User: How can a small helical binder grip a site where exposed hydrophobic side chains sit among charged ones? The target is a nucleoid-associated protein from Rhizobium meliloti.

Target sequence: MIDRNSRVGISGFFEKFLGVKRRHTETEITSEILDSTLKTVQQHQLELPPEITSRVKPRLLEIAEKRGSFEAEEFLSDFFGAHGGVEVKATFYKELERREIAGEAFNYDLDALPAGGPRKYVTNEGIRLVIPQSALSTFSQTSKDDWTTITIRTRRVTEQ

Starting binder: SLREFQKEVVRRSLMRNMERMRREIEEFYRENGIDDELYRALIREMYRYFYERWERFLERLRGQ

The predicted pose of the binder on its target:
Amino acid sequence: MIDRNSRVGISGFFEKFLGVKRRHTETEITSEILDSTLKTVQQHQLELPPEITSRVKPRLLEIAEKRGSFEAEEFLSDFFGAHGGVEVKATFYKELERREIAGEAFNYDLDALPAGGPRKYVTNEGIRLVIPQSALSTFSQTSKDDWTTITIRTRRVTEQ
Amino acid sequence: SLREFQKEVVRRSLMRNMERMRREIEEFYRENGIDDELYRALIREMYRYFYERWERFLERLRGQ
Repeated sequence: MIDRNSRVGISGFFEKFLGVKRRHTETEITSEILDSTLKTVQQHQLELPPEITSRVKPRLLEIAEKRGSFEAEEFLSDFFGAHGGVEVKATFYKELERREIAGEAFNYDLDALPAGGPRKYVTNEGIRLVIPQSALSTFSQTSKDDWTTITIRTRRVTEQ
Repeated sequence: SLREFQKEVVRRSLMRNMERMRREIEEFYRENGIDDELYRALIREMYRYFYERWERFLERLRGQ
């Protein structure tokens, strides 16, 4: 029971209540922002440069470390820069709405954005790549004009 | 326009989240028997919280 004469004010109690009753934890919201960004990048991949499309999680992590807290307009400017046109912004807001986090402000949880784990890519033609962290040195990509070349240098390839 | 679309998206999202929070406060009130004064204070804080989010969003949107 909350005593009105306690040293804990109503604002403090509400803040605690919000933290318990909020639909999403900050960890979950941080993951939802990553997913929203990935979907937005995927939908606009042919209009976005490779430094954005191939580095979504690292770029988001850099922004999260720099800012500490998420706000959508600030994020769109940081992540997309000059490439964040009308359609890109609209897609991002649709993705935030679908996840019920549009208009919310919260602190990033960097633990939701681990540095490790496999890198995952899909080409426009539908080829899926999963590159384990330990194999990153065998993998490279170069984009020139409208084409991306992917190189894997390996000792053996075995049919499964 | 993009700005009107953004406003509508954010308004819908905040309203949905506020209504959910109101239901949680009402359930807390019923289940724990808190007095009416505390209940009203929680509701005021809820409205203040979501209105502040809306106003901050509008400020960010206009400051572009």

Reply: It has to cover the greasy surface without stranding the charges nearby. This binder's two helices span a target patch around F13, F14, F17 and L18, a helical face around Y93, and an acidic loop from E100 to E104. All structures and binding outcomes here are computed, not measured. Each variant is compared with the parent sequence, the best design up to that point.

User: Binder A41, in helix 2, touches target I10. Does A41E damage the interface?

Reply: No, binding likely holds. The glutamate still touches target I10 and adds a salt bridge to target R7, perhaps too exposed to solvent to count for much. The parent sequence stays.

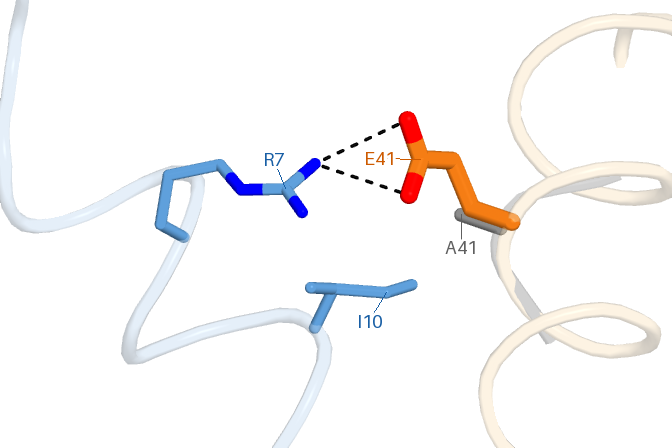
A41E near target R7 and I10, with the old side chain gray, the new one orange and target residues blue. Here and below, any dashes link polar atoms that lie close in one sampled model; the text counts only contacts that most of the models share.

User: Binder S13, in helix 1, rests on target A102 and hydrogen-bonds to its backbone. Is binding preserved with S13T?

Reply: Preserved and improved, by prediction. Threonine gives up that hydrogen bond but touches target E100, I101 and A102, so its extra methyl group probably fits the loop more snugly. S13T enters the parent sequence.

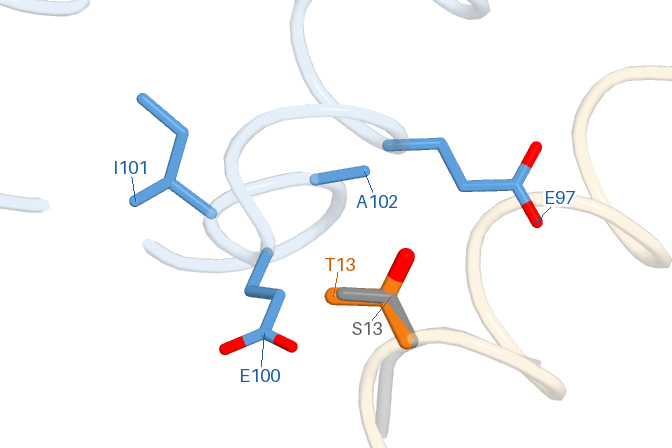
S13T beside target E97, E100, I101 and A102.

User: Binder N17 hydrogen-bonds to the target E100 backbone, while M21, E24 and M46 cover target F17 and L18, K21, and F14, respectively. Does N17L+M21A+E24A+M46T strengthen the hold?

Reply: No, predicted binding gets weaker. Leucine cannot make the hydrogen bond, and binder A21 only grazes target F17 and L18, while positions 24 and 46 stay in contact. Either loss could be responsible.

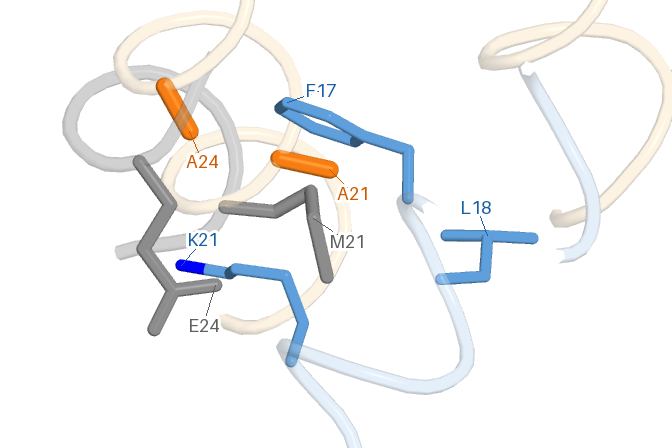
E24A and M21A near target F17, L18 and K21.

User: Binder L2 meets target V86, K89 and A90, and F5 meets target A90 and K94. Binder L38 and A41 touch target I2 and I10. Which binds more tightly, L2I+F5A+L38N+A41S or the parent sequence?

Reply: The parent sequence, by a wide predicted margin. The new isoleucine reaches only target V86, binder positions 5 and 41 lose steady contact, and the asparagine lies against target I10. Thinner hydrophobic cover at both ends of the interface is a plausible cause.

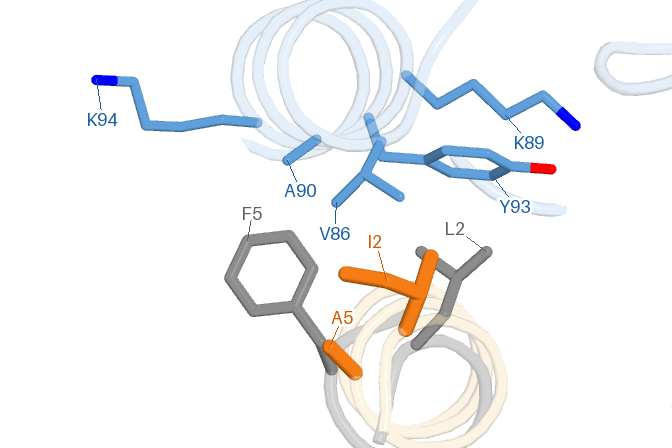
L2I and F5A facing target V86, K89, A90, Y93 and K94.

User: Binder L14, in helix 1, lies against target E104. Does L14E harm the interface?

Reply: Yes, binding likely suffers. The glutamate leaves target E104 and just brushes target A102. An acid probably fits poorly beside this acidic loop, where leucine offered uncharged packing.

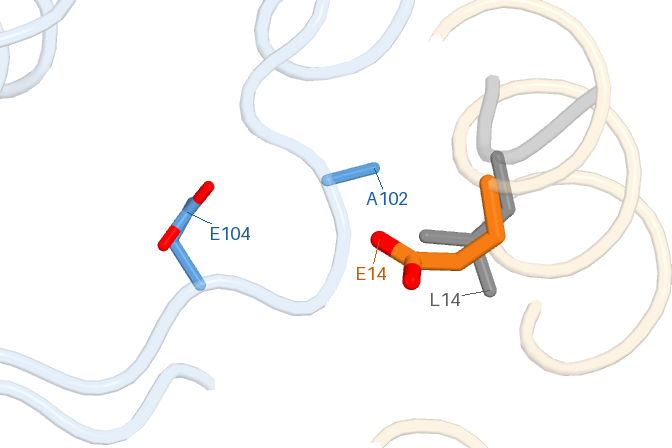
L14E beside target A102 and E104.

User: Binder R20 forms a salt bridge with target E100. Binder L42 contacts target I10, F13 and F14, M46 also touches target F14, and F57 meets target Y93. Does binding survive R20S+L42Y+M46L+F57I?

Reply: It is predicted to fall sharply. The salt bridge goes, the tyrosine misses target F14, and the isoleucine touches target G103 instead of Y93. Only position 46 keeps the same contact, and the other losses may add up.

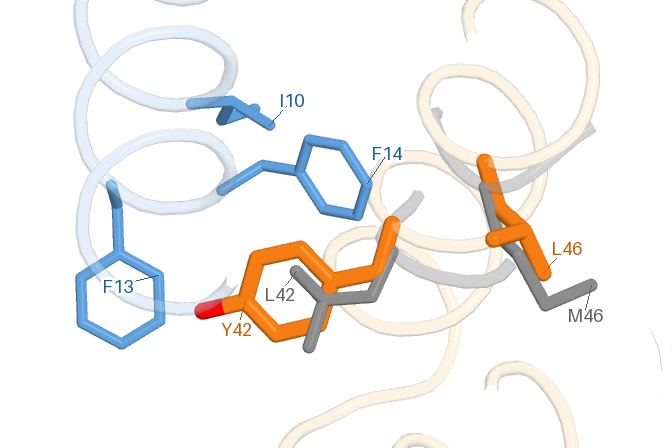
L42Y and M46L against target I10, F13 and F14.

User: Besides the bridge from binder R20, I25 touches target F17 and L61 skims target E73. Binder E45 lies across target I10, S11 and F14, hydrogen-bonding to the serine. Does R20E+I25N+E45A+L61F tighten binding?

Reply: No, modelled binding is much weaker. Binder E20 now sets its charge near target E100, A45 keeps only target F14, and polar N25 sits against target F17. Together these probably outweigh the fuller contact of binder F61 with target E73.

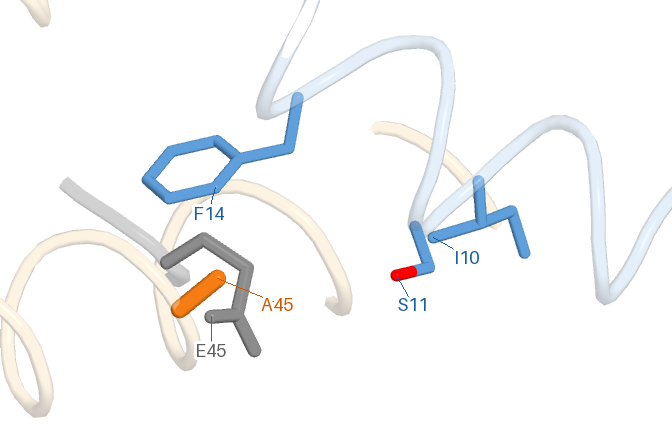
E45A near target I10, S11 and F14.

User: Binder T13 sits against target residues 100 to 102, while E24, A41 and R53 touch target K21, I10 and E104, respectively. How does T13Y+E24L+A41I+R53K compare with the parent sequence?

Reply: The parent sequence is predicted to bind far better. The variant cannot be placed reliably on the target, so its contacts are unknown. Tyrosine may be too bulky for the threonine's niche, but that is a guess.

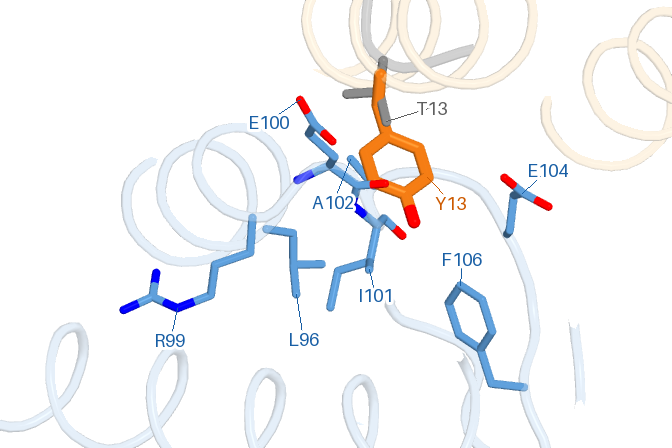
T13Y laid onto the parent's pose, near target E100, I101, A102 and E104.

User: Binder K7 and E59 have no lasting target contact, unlike T13 at the loop and A41 at target I10. Does K7A+T13S+A41E+E59R damage the interface?

Reply: Yes, binding likely suffers greatly. Serine regains its backbone hydrogen bond to target A102 but loses target E100 and I101, and the other three new residues make no stable contact. Undoing S13T probably contributes, though the contacts don't explain so large a drop.

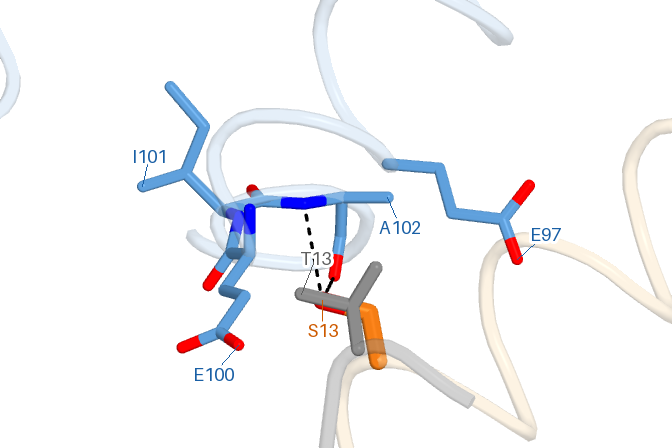
T13S beside target E97, E100, I101 and A102.

User: Binder R12, R20 and R60 form salt bridges with target E97, E100 and E71, and R60 also hydrogen-bonds to the target G103 backbone. Binder A41 touches target I10. Is binding preserved with R12E+R20E+A41G+R60K?

Reply: No, the predicted loss is large. All three bridges and the hydrogen bond vanish, although the lysine still touches target E71, and the glycine hardly reaches target I10. Two new acids facing an acidic surface are the likeliest problem.

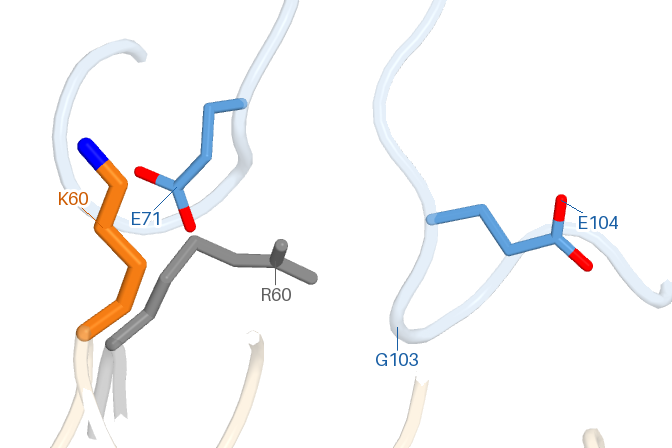
R60K near target E71, G103 and E104.

User: Binder Q6 hydrogen-bonds to target E73 and touches target Y93. Binder E24 and A41 meet target K21 and I10, and I34, between the helices, has no steady partner. Does Q6K+E24S+I34G+A41E strengthen the hold?

Reply: Yes, it is predicted to. Lysine makes a salt bridge with target E73 while keeping Y93, serine touches target F17 and K21, glutamate stays on target I10, and glycine remains out of contact. The new charge pair may help, but nothing isolates it. All four substitutions join the parent sequence.

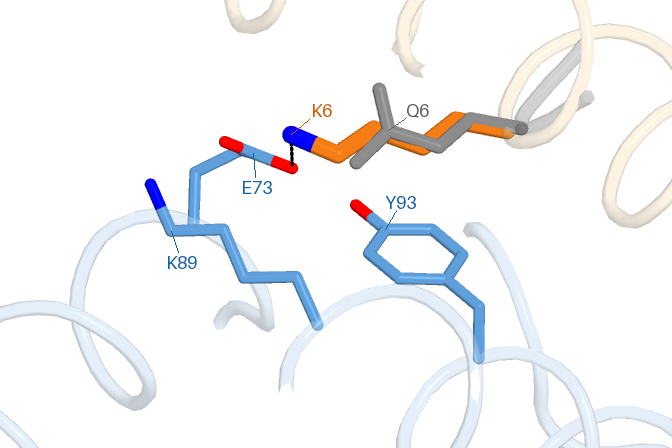
Q6K among target E73, K89 and Y93.

User: Binder F5 covers target A90 and K94, and V9 covers target Y93 and E97. Binder F28 meets target F13 and F17, and L42 meets target F13 and F14. Which binds better, F5M+V9L+F28E+L42V or the parent sequence?

Reply: The parent sequence, by far, in the predictions. Leucine gains target K94 as methionine loses it, valine keeps only target F13, and glutamate leaves both its aromatic partners. Uncovering the target's phenylalanines is probably costly.

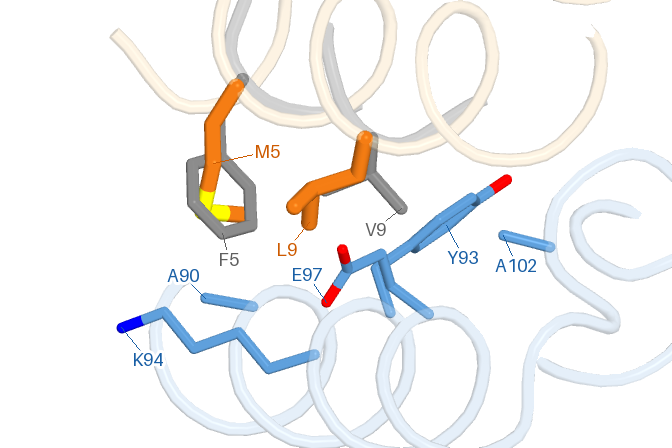
V9L and F5M along target A90, Y93, K94 and E97.

User: Binder E8 has no steady contact, M21 touches target F17 and L18, R60 bonds to target E71 and G103, and L61 skims target E73. Does E8R+M21F+R60Q+L61I hurt the interface?

Reply: No, it likely benefits binding. Phenylalanine spans target F14, F17, L18 and K21. Glutamine hydrogen-bonds to target E71, and both it and isoleucine rest against target E73. Binder R8 finds no partner, while D35 gains a salt bridge to target R4. Broader packing may contribute, though the credit cannot be divided. The parent sequence takes all four.

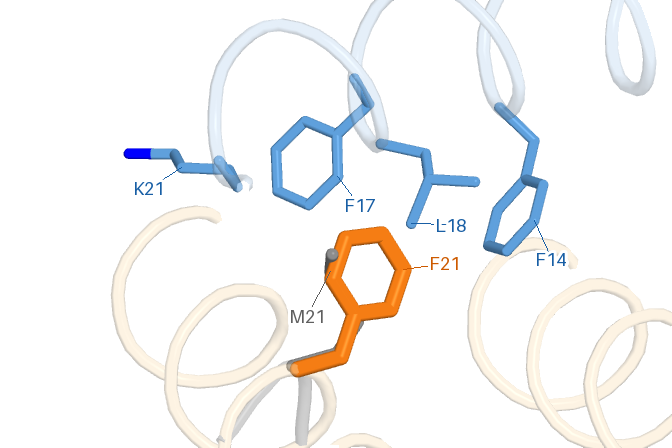
M21F against target F14, F17, L18 and K21.

User: Binder Y49 contacts target F14, L18 and E104 and hydrogen-bonds to target R22 and E104. Binder R12 pairs with target E97, S24 touches target F17 and K21, and E45 touches target F14. Is binding retained with R12L+S24F+E45V+Y49D?

Reply: No, predicted binding drops steeply, and the binder shifts position. Aspartate keeps none of the tyrosine's contacts, and leucine cannot pair with target E97. Binder F24 and V45 still touch target F17 and F14. The tyrosine linked the hydrophobic patch to the acidic loop, so its loss is a reasonable suspect.

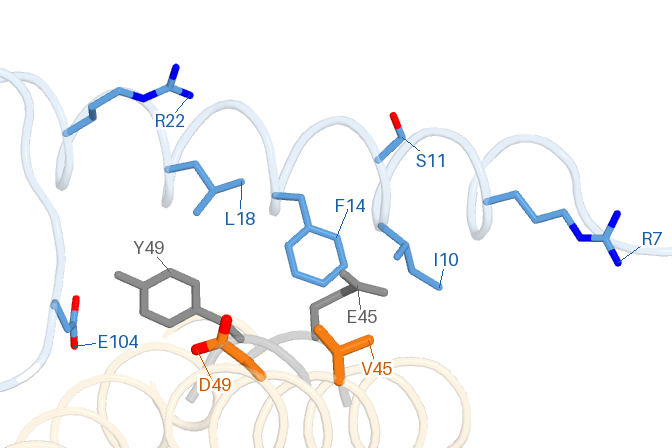
Y49D and E45V near target I10, F14, L18, R22 and E104.

User: Binder F21 spans target F14, F17, L18 and K21. Does returning to methionine with F21M strengthen binding?

Reply: No, predicted binding stays roughly where it was. Methionine loses target F14 but keeps the other three, so either large hydrophobic side chain seems adequate. M21F alone therefore probably does not explain the earlier gain. The parent sequence keeps phenylalanine.

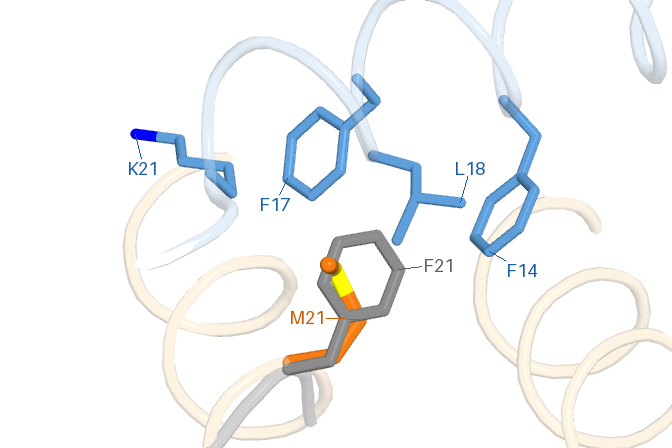
F21M against target F14, F17, L18 and K21.

User: Binder R16, in helix 1, lies along target E100 and forms a salt bridge with it. Which binds more tightly, R16M or the parent sequence?

Reply: Neither, as they look equivalent in the predictions. Methionine keeps the contact without the charge. The bridge may be dispensable because binder R20 also pairs with target E100. Arginine stays.

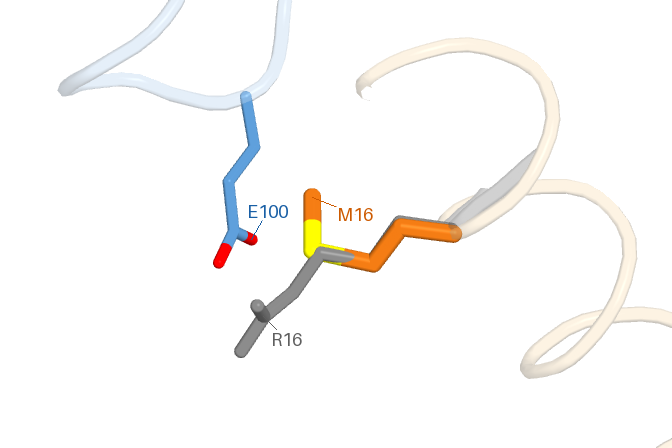
R16M beside target E100.

User: Binder T13 touches target E100 and A102, F28 covers target F13 and F17, and I61 meets target E73. Binder R53 touches target E104 and hydrogen-bonds to the target G103 backbone. Does T13G+F28Y+R53E+I61A damage the interface?

Reply: Yes, binding likely suffers severely, and no trustworthy bound arrangement emerges. Glycine could loosen helix 1 and glutamate could repel target E104, but there are no contacts to check this against.

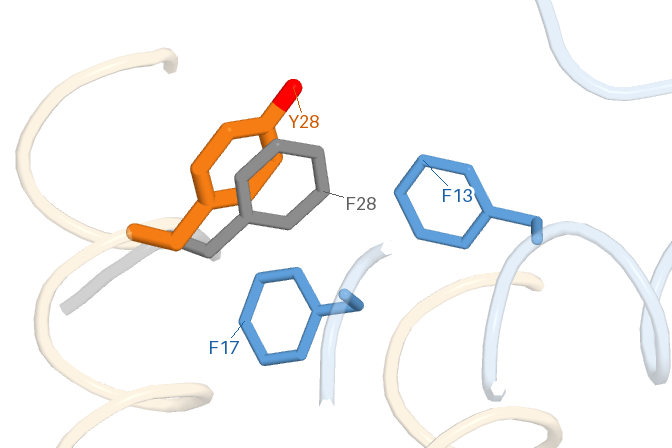
F28Y laid onto the parent's pose, near target F13 and F17.

User: Binder L14 touches target G103, F21 covers the hydrophobic patch, F57 meets target Y93, and Q60 hydrogen-bonds to target E71 beside E73. Is binding preserved with L14E+F21V+F57E+Q60E?

Reply: No, it is predicted to be far weaker, with the binder's placement left uncertain. L14E was unfavorable alone, and two more acids near target glutamates, plus a smaller residue at 21, plausibly compound it.

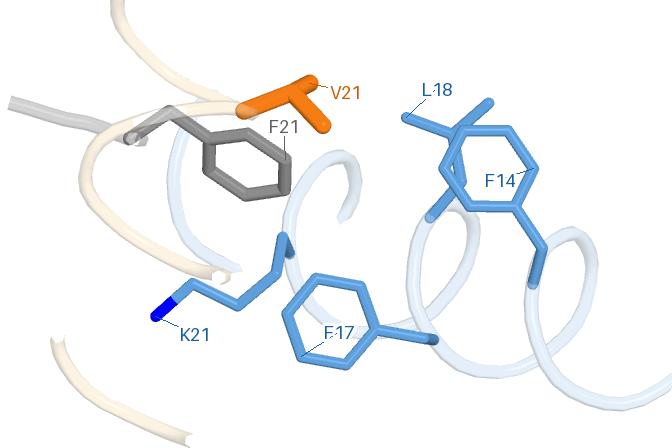
F21V near target F14, F17, L18 and K21.

User: Which design is best overall, and what does this target want?

Reply: The best carries Q6K+E8R+S13T+M21F+E24S+I34G+A41E+R60Q+L61I. It has a confidently modelled interface and is predicted to bind far better than the start.

Final binder: SLREFKKRVVRRTLMRNMERFRRSIEEFYRENGGDDELYRELIREMYRYFYERWERFLEQIRGQ

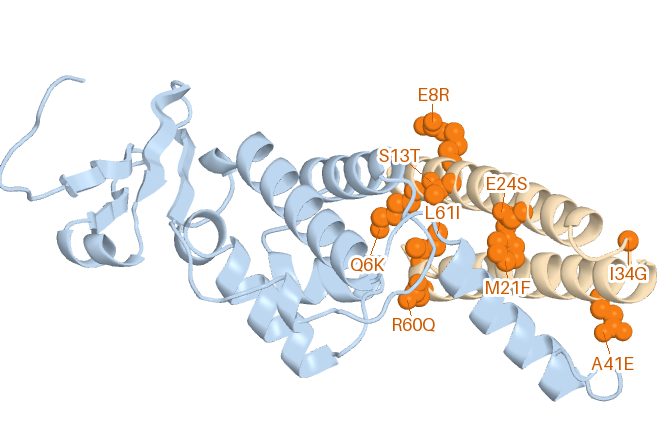
The final complex, with the target pale blue, the binder pale orange and side chains that differ from the start as orange spheres.

The predictions favor hydrophobic cover over target F13, F14, F17 and L18, supplied by phenylalanine or methionine at binder position 21 along with I25, F28, L42 and M46. Binder Y49 joins this patch to target R22 and E104, while L2, F5, V9 and F57 cover the target helix from V86 to E97.

At the target's acidic loop, they favor threonine over serine at binder position 13 and leucine over glutamate at 14, with N17 supplying hydrogen bonds. Binder K6, R12 and R20 complement target E73, E97 and E100. Not every salt bridge seems to matter, since position 16 accepts methionine, 41 takes alanine or glutamate, and the best design has glutamine at 60.

The predictions argue against placing acids near the target's glutamates, and against shrinking the hydrophobic anchors or making them polar. Apart from L14E, those warnings come from combined substitutions, so they apply more firmly to the pattern than to any one position.